Scientist: The target is UPF0102 protein BCF55_1764, from Aquificaceae: MRRGSEYEEIAARYLENLGYLILAKNYHCGSGEIDIVALEGKELVFVEVKGGRDTEFGHPAERFNAKKLTRMLSCVFRFMEERSLDMPFRIDLLVVLEGRIEHYKNLGYY

The starting design is a 63-residue minibinder: MKVIIFFKFKNGFKFKLPIPKKNKKIQKEAKEFQKKIKKASTLSSLKIFLKFLIKYGDKIFKQ

Computed backbone of the complex, before any changes:
Amino acid sequence: MRRGSEYEEIAARYLENLGYLILAKNYHCGSGEIDIVALEGKELVFVEVKGGRDTEFGHPAERFNAKKLTRMLSCVFRFMEERSLDMPFRIDLLVVLEGRIEHYKNLGYY
Amino acid sequence: MKVIIFFKFKNGFKFKLPIPKKNKKIQKEAKEFQKKIKKASTLSSLKIFLKFLIKYGDKIFKQ
């Protein structure tokens, strides 16, 4: 539940330094969760954060399965519906590595 | 063996979904959903897309 809070804080700082506005951290939507919700200009950005050991033997962005996408999109829908937001959005992955962050934007644009 | 079906939302969000080439029913229904989301708001488009993924997600994963 809070295991990744260290990586999430690092990711949130990275996004703020790029000019993003952090709207939520650890947003829960029933059976799912979004690590960070941010705003870049007029676009909502829903962010998954990965860190540490996930990078040793396989790159976490090598595969994006639709099952995970479905759970994330359900949370995206809930977040926007609850706040009556109807605006552009995208889904990003931030991988927190030793000494750097890899930022994968728009995971639905393969 | 896969066909990439491209979903373009009114708000500019785009998503590519690999659908097995042999599954013509899923391809046909994906195209019908594309038509529906062309005129829908972002929230409505998301709801329609979620219904599609829930209905066919297991078959898409089985490739």

Where do they meet?

Colleague: Every structure and binding outcome here is computed, not measured. The binder's second helix lies against a hydrophobic patch formed by the target's helical Leu73, Val76, Phe77 and Met80 and its strand residue Phe89. The start of that binder helix hydrogen-bonds to target Asp86, while the binder's second strand runs beside the target's Gly108 to Tyr110 loop. Each trial is compared with the template, the best design so far.

Scientist: Trial 1 makes p.Leu46Trp and p.Leu53Lys in the binder's second helix. Leu46 rests on target Leu73, Val76, Phe77 and Phe89, while Leu53 grazes Thr70 and Leu73. Do these mutations tend to improve or spoil binding?

Colleague: They are predicted to spoil it. No reliable bound arrangement emerges, so new contacts are unknown. Tryptophan may crowd the patch, though lysine also brings a charge to its edge.

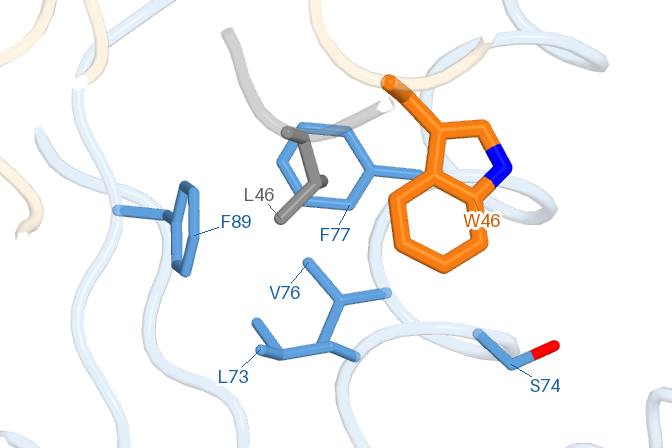
Binder p.Leu46Trp is shown with target Leu73, Val76, Phe77 and Phe89, with the old side chain gray, the new one orange and target residues blue. Each close-up shows one of several predicted models, with close polar atoms joined by dashes; the discussion ignores those that don't recur across predictions.

Scientist: Trial 2 combines p.Phe13Tyr, p.Ser41His and p.Leu43Ala. Strand residue Phe13 touches target Phe89, loop residue Ser41 hydrogen-bonds to target Asp86, and helical Leu43 meets target Phe77, Met80 and Glu81. How would engagement change?

Colleague: Modelled engagement weakens, and the binder's placement becomes uncertain. Alanine plausibly gives up hydrophobic coverage, and histidine may disturb the Asp86 bond, but the three effects cannot be separated.

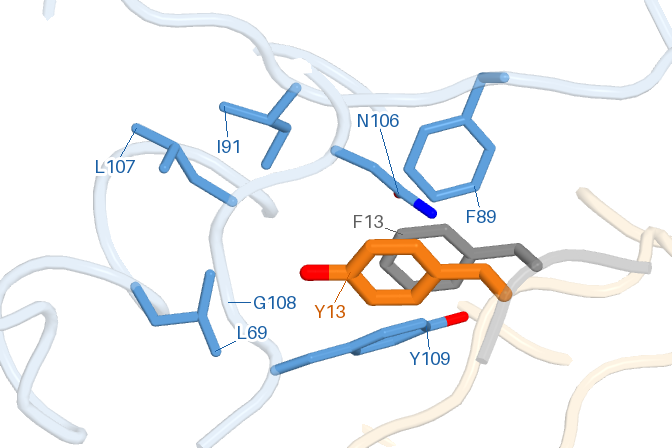
Binder p.Phe13Tyr is shown with target Leu69, Phe89, Ile91 and Gly108.

Scientist: Trial 3 makes p.Phe15Arg, p.Leu46Val and p.Lys47Arg. Phe15, on the second strand, contacts target Leu69 and Gly108. Leu46 occupies the patch, and Lys47 leans on target Phe77. Is this variant predicted to bind more strongly?

Colleague: No, more weakly, with no convincing fit. Arginine at 15 would put a charge against a nonpolar surface, and valine at 46 has less reach than leucine. Either could contribute.

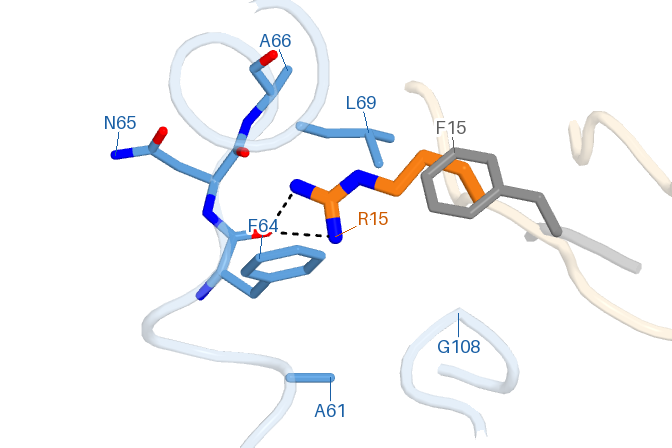
Binder p.Phe15Arg is shown with target Ala66, Leu69 and Gly108.

Scientist: Trial 4 pairs p.Leu46Ala with p.Lys47Arg, replacing neighbours that both touch target Phe77. Does that improve or spoil binding?

Colleague: It spoils predicted binding, and the complex is uncertain even with binder Phe15 intact. Alanine probably leaves a hollow over the patch, although the arginine may share responsibility.

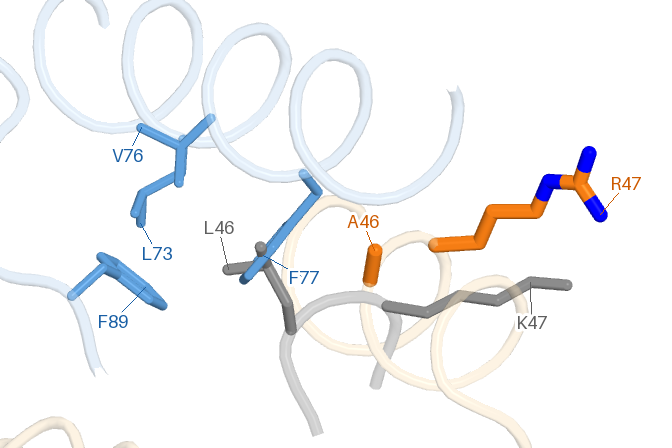
Binder p.Leu46Ala and p.Lys47Arg are shown with target Leu73, Val76, Phe77 and Phe89.

Scientist: Trial 5 brings p.Phe15Asn, p.Leu17Ala and p.Leu46Tyr. Phe15 lies on target Leu69 and Gly108, Leu46 lies on the patch, and strand residue Leu17 has no lasting target contact. What happens to engagement?

Colleague: It is expected to weaken, and no dependable contacts can be assigned. Asparagine removes an aromatic surface, tyrosine may fit the patch poorly, and shortening Leu17 could loosen the binder's own fold.

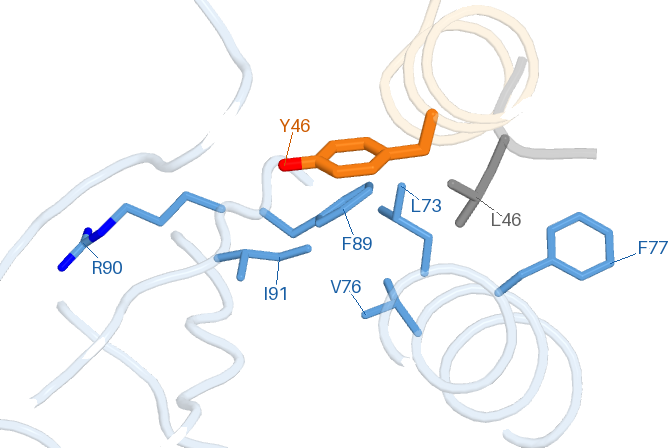
Binder p.Leu46Tyr is shown with target Leu73, Val76, Phe77 and Phe89.

Scientist: Trial 6 makes p.Lys38Ser in the first helix, with p.Leu53Val and p.Gly57Glu in the second. Only Leu53 reaches the target, brushing Thr70 and Leu73. Is stronger binding predicted?

Colleague: Yes, and this becomes the template. Val53 settles against target Thr70, while Ser38 and Glu57 make no steady contact. Binder Phe9 gains target Phe89, and binder Phe13 and Phe15 gain target Leu73, though Phe15 leaves Gly108. The smaller valine may let the binder seat more snugly, or replacing glycine may steady the helix.

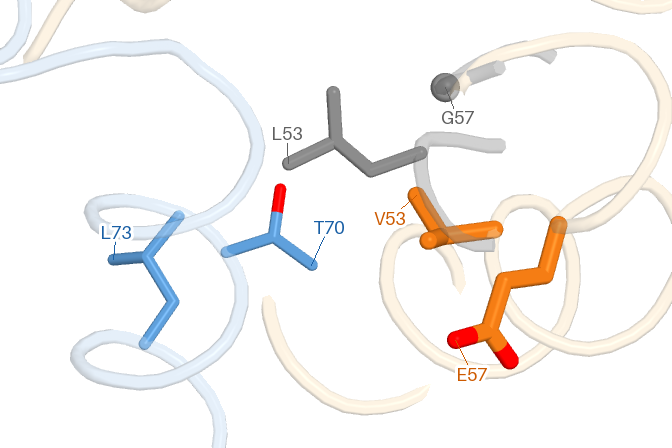
Binder p.Leu53Val and p.Gly57Glu are shown with target Thr70 and Leu73.

Scientist: Trial 7 tries p.Leu43Val, p.Leu46Met and p.Lys47Glu. All three original residues touch target Phe77, both leucines reach target Met80, and Leu43's backbone bonds to target Asp86. Does binding improve or suffer?

Colleague: It is predicted to suffer greatly, leaving no trustworthy complex. Reshaping three side chains around target Phe77 probably disrupts the packing there.

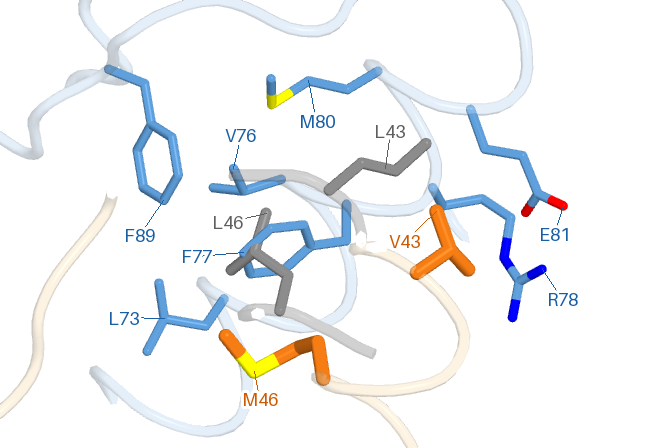
Binder p.Leu46Met and p.Leu43Val are shown with target Leu73, Phe77, Met80 and Phe89.

Scientist: Trial 8 combines p.Ser41Ile, p.Leu50Glu and p.Phe61Leu. Ser41 bonds to target Asp86. Along the second helix, Leu50 covers target Leu73, Ser74 and Phe77, and Phe61 meets target Ala66, Lys67 and Thr70. How does engagement respond?

Colleague: Computed engagement weakens sharply, and the binder finds no definite position. Isoleucine lacks serine's hydrogen-bonding hydroxyl, glutamate would risk burying a charge, and leucine offers less surface than phenylalanine. Any of these could matter.

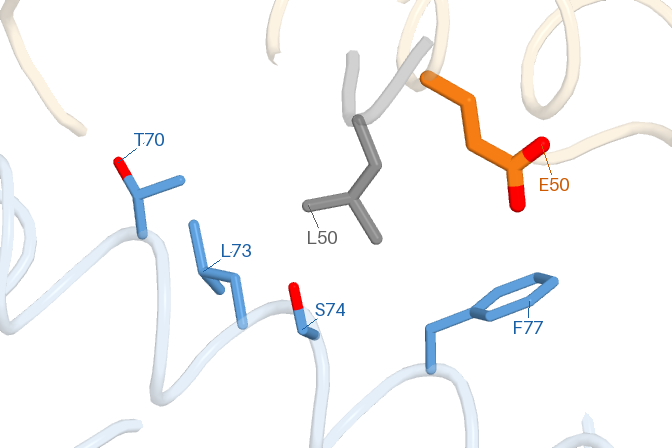
Binder p.Leu50Glu, overlaid on the template's pose, is shown with target Thr70, Leu73, Ser74 and Phe77.

Scientist: Trial 9 pairs p.Phe33Tyr with p.Phe49Leu. Phe33, in the first helix, has no stable target contact, while Phe49, in the second, rests on target Leu73. Is binding predicted to be stronger?

Colleague: Yes, and both mutations join the template. Tyr33 stays off the interface, Leu49 only skims target Leu73, and binder Thr42 loses a hydrogen bond to target Met87's backbone. The contacts don't explain this gain.

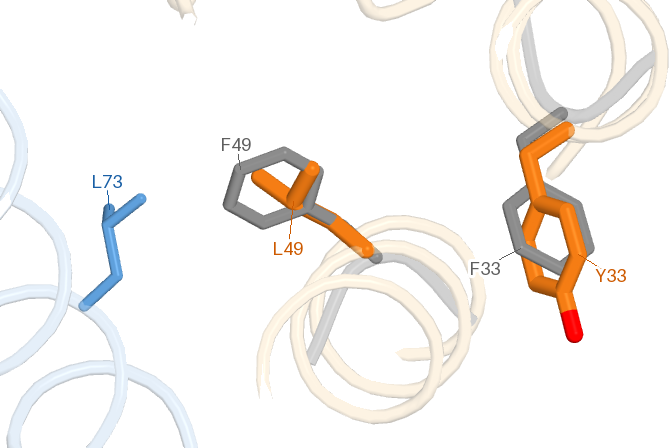
Binder p.Phe49Leu and p.Phe33Tyr are shown with target Leu73.

Scientist: Trial 10 makes p.Lys14Ser, p.Thr42Asp and p.Leu43Met. Strand residue Lys14 lies against target Tyr109. Thr42 touches target Met87 and Phe89, Leu43 touches target Phe77 and Glu81, and both backbones bond to target Asp86. Does this improve or spoil binding?

Colleague: It spoils it in the prediction. Met43 keeps leucine's contacts and adds target Met80, and binder Asn11 gains a bond to target Phe89's backbone. However, Ser14 and Asp42 only graze the target, and position 42 loses its Asp86 bond. Repulsion between the two aspartates is a plausible contributor.

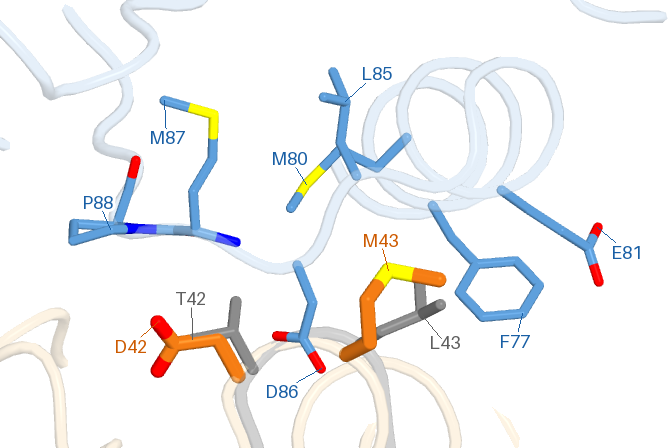
Binder p.Leu43Met and p.Thr42Asp are shown with target Phe77, Met80, Asp86 and Met87.

Scientist: Trial 11 brings p.Asn11Tyr, p.Lys14Arg and p.Leu50Phe. Loop residue Asn11 brushes target Met87, Pro88 and Phe89, Lys14 meets target Tyr109, and Leu50 covers target Leu73, Ser74 and Phe77. How would engagement change?

Colleague: It is predicted to weaken. Tyr11 rests on target Pro88 and Phe50 keeps leucine's partners, but Arg14 leaves Tyr109 and scarcely reaches target Gly108. Binder Val53 also loses target Thr70, perhaps because the larger ring at 50 props the helix away.

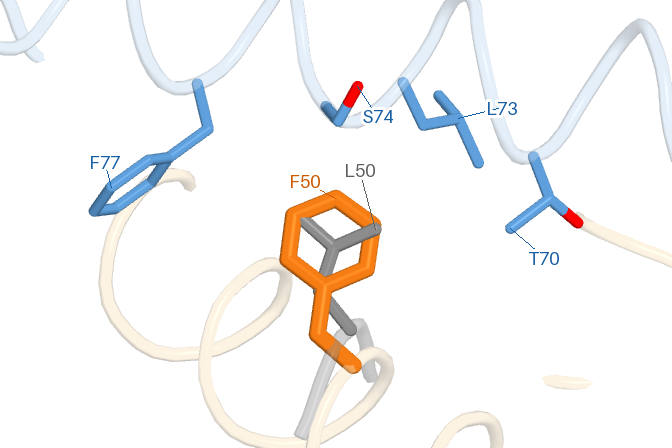
Binder p.Leu50Phe is shown with target Thr70, Leu73, Ser74 and Phe77.

Scientist: Trial 12 makes just p.Leu43Val and p.Leu46Met, changing two leucines that share target Phe77. Is this variant expected to bind more strongly?

Colleague: No, far more weakly, without a credible docking arrangement. Binder Lys47 is retained this time, so the pair is damaging without trial 7's charge reversal. Hydrophobicity alone seems insufficient here, and shape probably matters at one or both positions.

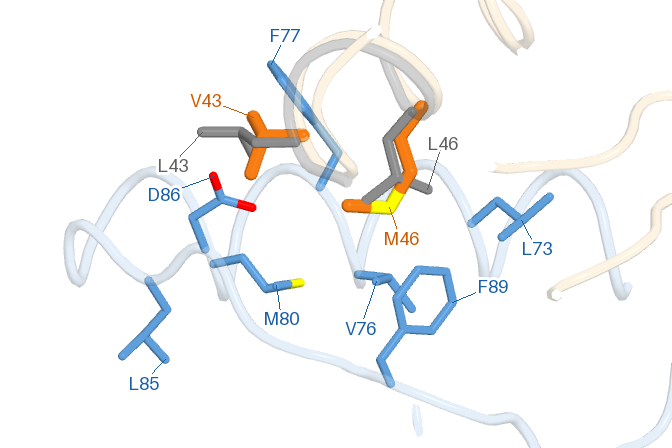
Binder p.Leu46Met and p.Leu43Val are shown with target Phe77, Met80, Asp86 and Phe89.

Scientist: Trial 13 combines p.Gly12Asp, p.Phe15Thr and p.Leu43Ile. Strand residue Gly12 has no regular target partner, Phe15 now spans target Ala66, Leu69 and Leu73, and Leu43 meets target Phe77, Glu81 and Asp86. Do they help or harm binding?

Colleague: They harm predicted binding severely, and the interface is unresolved. Threonine probably cannot cover the ring's footprint, isoleucine branches close to the backbone and may fit poorly, and losing glycine could strain the adjoining turn.

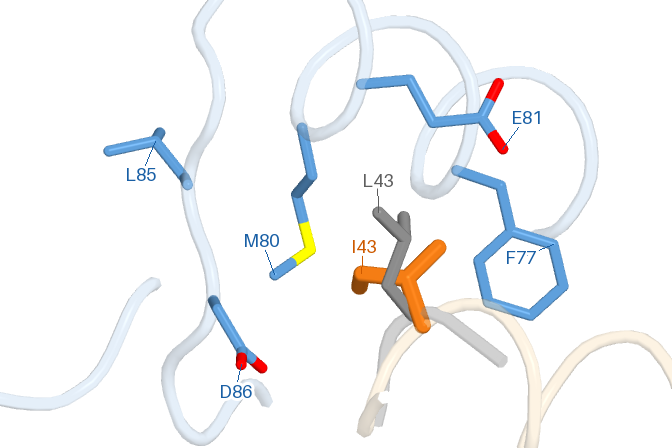
Binder p.Leu43Ile is shown with target Phe77, Met80, Glu81 and Asp86.

Scientist: Trial 14 tries p.Lys16Phe, p.Lys47Gln and p.Leu50Val. Strand residue Lys16 touches target Tyr110 and bonds to its backbone, while Lys47 and Leu50 both contact target Phe77. What happens to engagement?

Colleague: Modelled engagement weakens greatly. Phe16 pairs its backbone with target Gly108 and lies on Tyr109, Gln47 keeps Phe77, and binder Glu57 gains a salt bridge to target Arg71. Val50 retains target Leu73 and Ser74 but loses Phe77, a gap that may outweigh those additions.

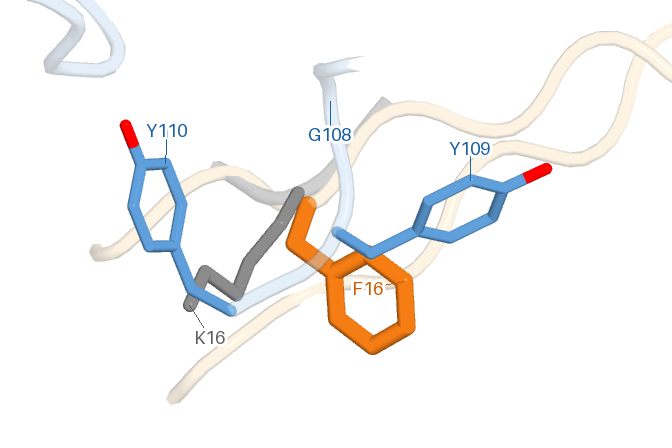
Binder p.Lys16Phe is shown with target Gly108, Tyr109 and Tyr110.

Scientist: Trial 15 makes p.Asn11Phe, p.Leu46Tyr and p.Phe61His. Asn11 skims the target around Pro88, Leu46 fills the patch, and Phe61 touches target Ala66 and Lys67. Is stronger binding predicted?

Colleague: No, much weaker binding, with no clear placement. As in trial 5, tyrosine at 46 may be too bulky or polar, though it again comes with other mutations.

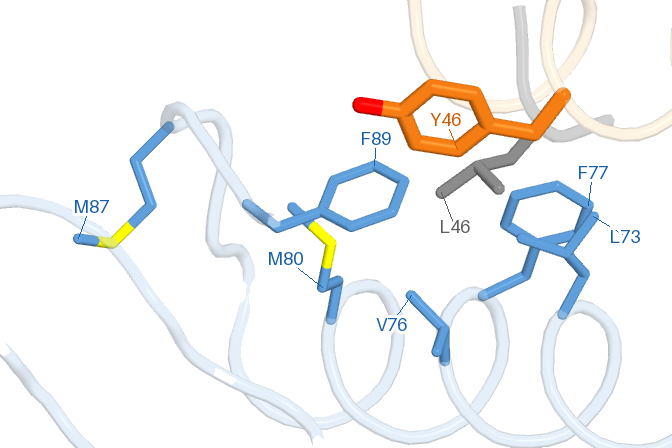
Binder p.Leu46Tyr is shown with target Leu73, Val76, Phe77, Met80 and Phe89.

Scientist: Trial 16 combines p.Asn11Ser, p.Lys16Arg and p.Asn23Asp. Asn11 lightly touches target Met87 through Phe89, Lys16 holds target Tyr110, and loop residue Asn23 has no persistent target contact. Do they improve or spoil binding?

Colleague: They are predicted to improve it, and all three enter the template. Ser11 sits against target Pro88, while Asp23 stays off the interface. Arg16 forms a backbone-to-backbone hydrogen bond with target Gly108 and rests on Tyr109. That may secure the strand, but Phe16 makes the same contacts in trial 14, so they do not guarantee a gain, and no single mutation earns the credit.

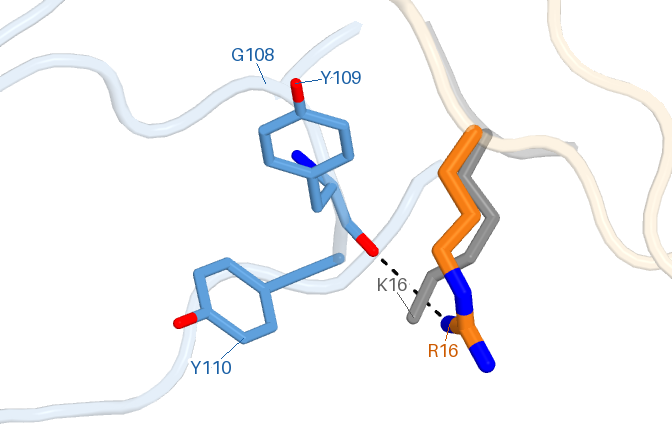
Binder p.Lys16Arg is shown with target Gly108, Tyr109 and Tyr110.

Scientist: Which design is best overall?

Colleague: The one from trial 16, which also carries the mutations of trials 6 and 9. Its predicted binding is far better than the starting design's, and its interface is confidently modelled: MKVIIFFKFKSGFKFRLPIPKKDKKIQKEAKEYQKKISKASTLSSLKILLKFVIKYEDKIFKQ

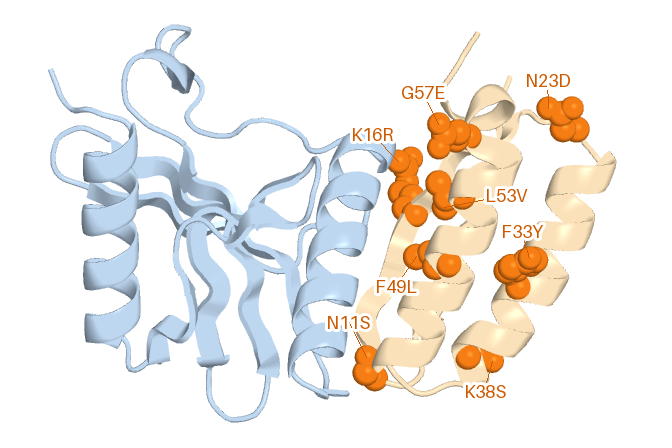
The final complex shows the target in pale blue and the binder in pale orange, with side chains that differ from the start as orange spheres.

Scientist: So what does this target want from a binder?

Colleague: The predictions favor leucines at binder positions 43, 46 and 50, covering the target's patch around Leu73, Phe77, Met80 and Phe89. Binder phenylalanines at 9, 13 and 15 extend that nonpolar surface, and Phe61 covers target Ala66 and Lys67. Small, neutral Ser41 and Thr42 suit the approach to target Asp86, which hydrogen-bonds to Ser41 and the backbones of 42 and 43. On the strand, binder Lys14 and Arg16 lay long side chains against target Tyr109, with a backbone bond from 16 to Gly108. Smaller side chains are accommodated at binder positions 11, 49 and 53.

The predictions disfavor resizing or reshaping the three central leucines, putting polar residues at 15, and placing acidic ones at 42 or 50. Because the mutations come in groups, each of these single-position preferences remains an inference.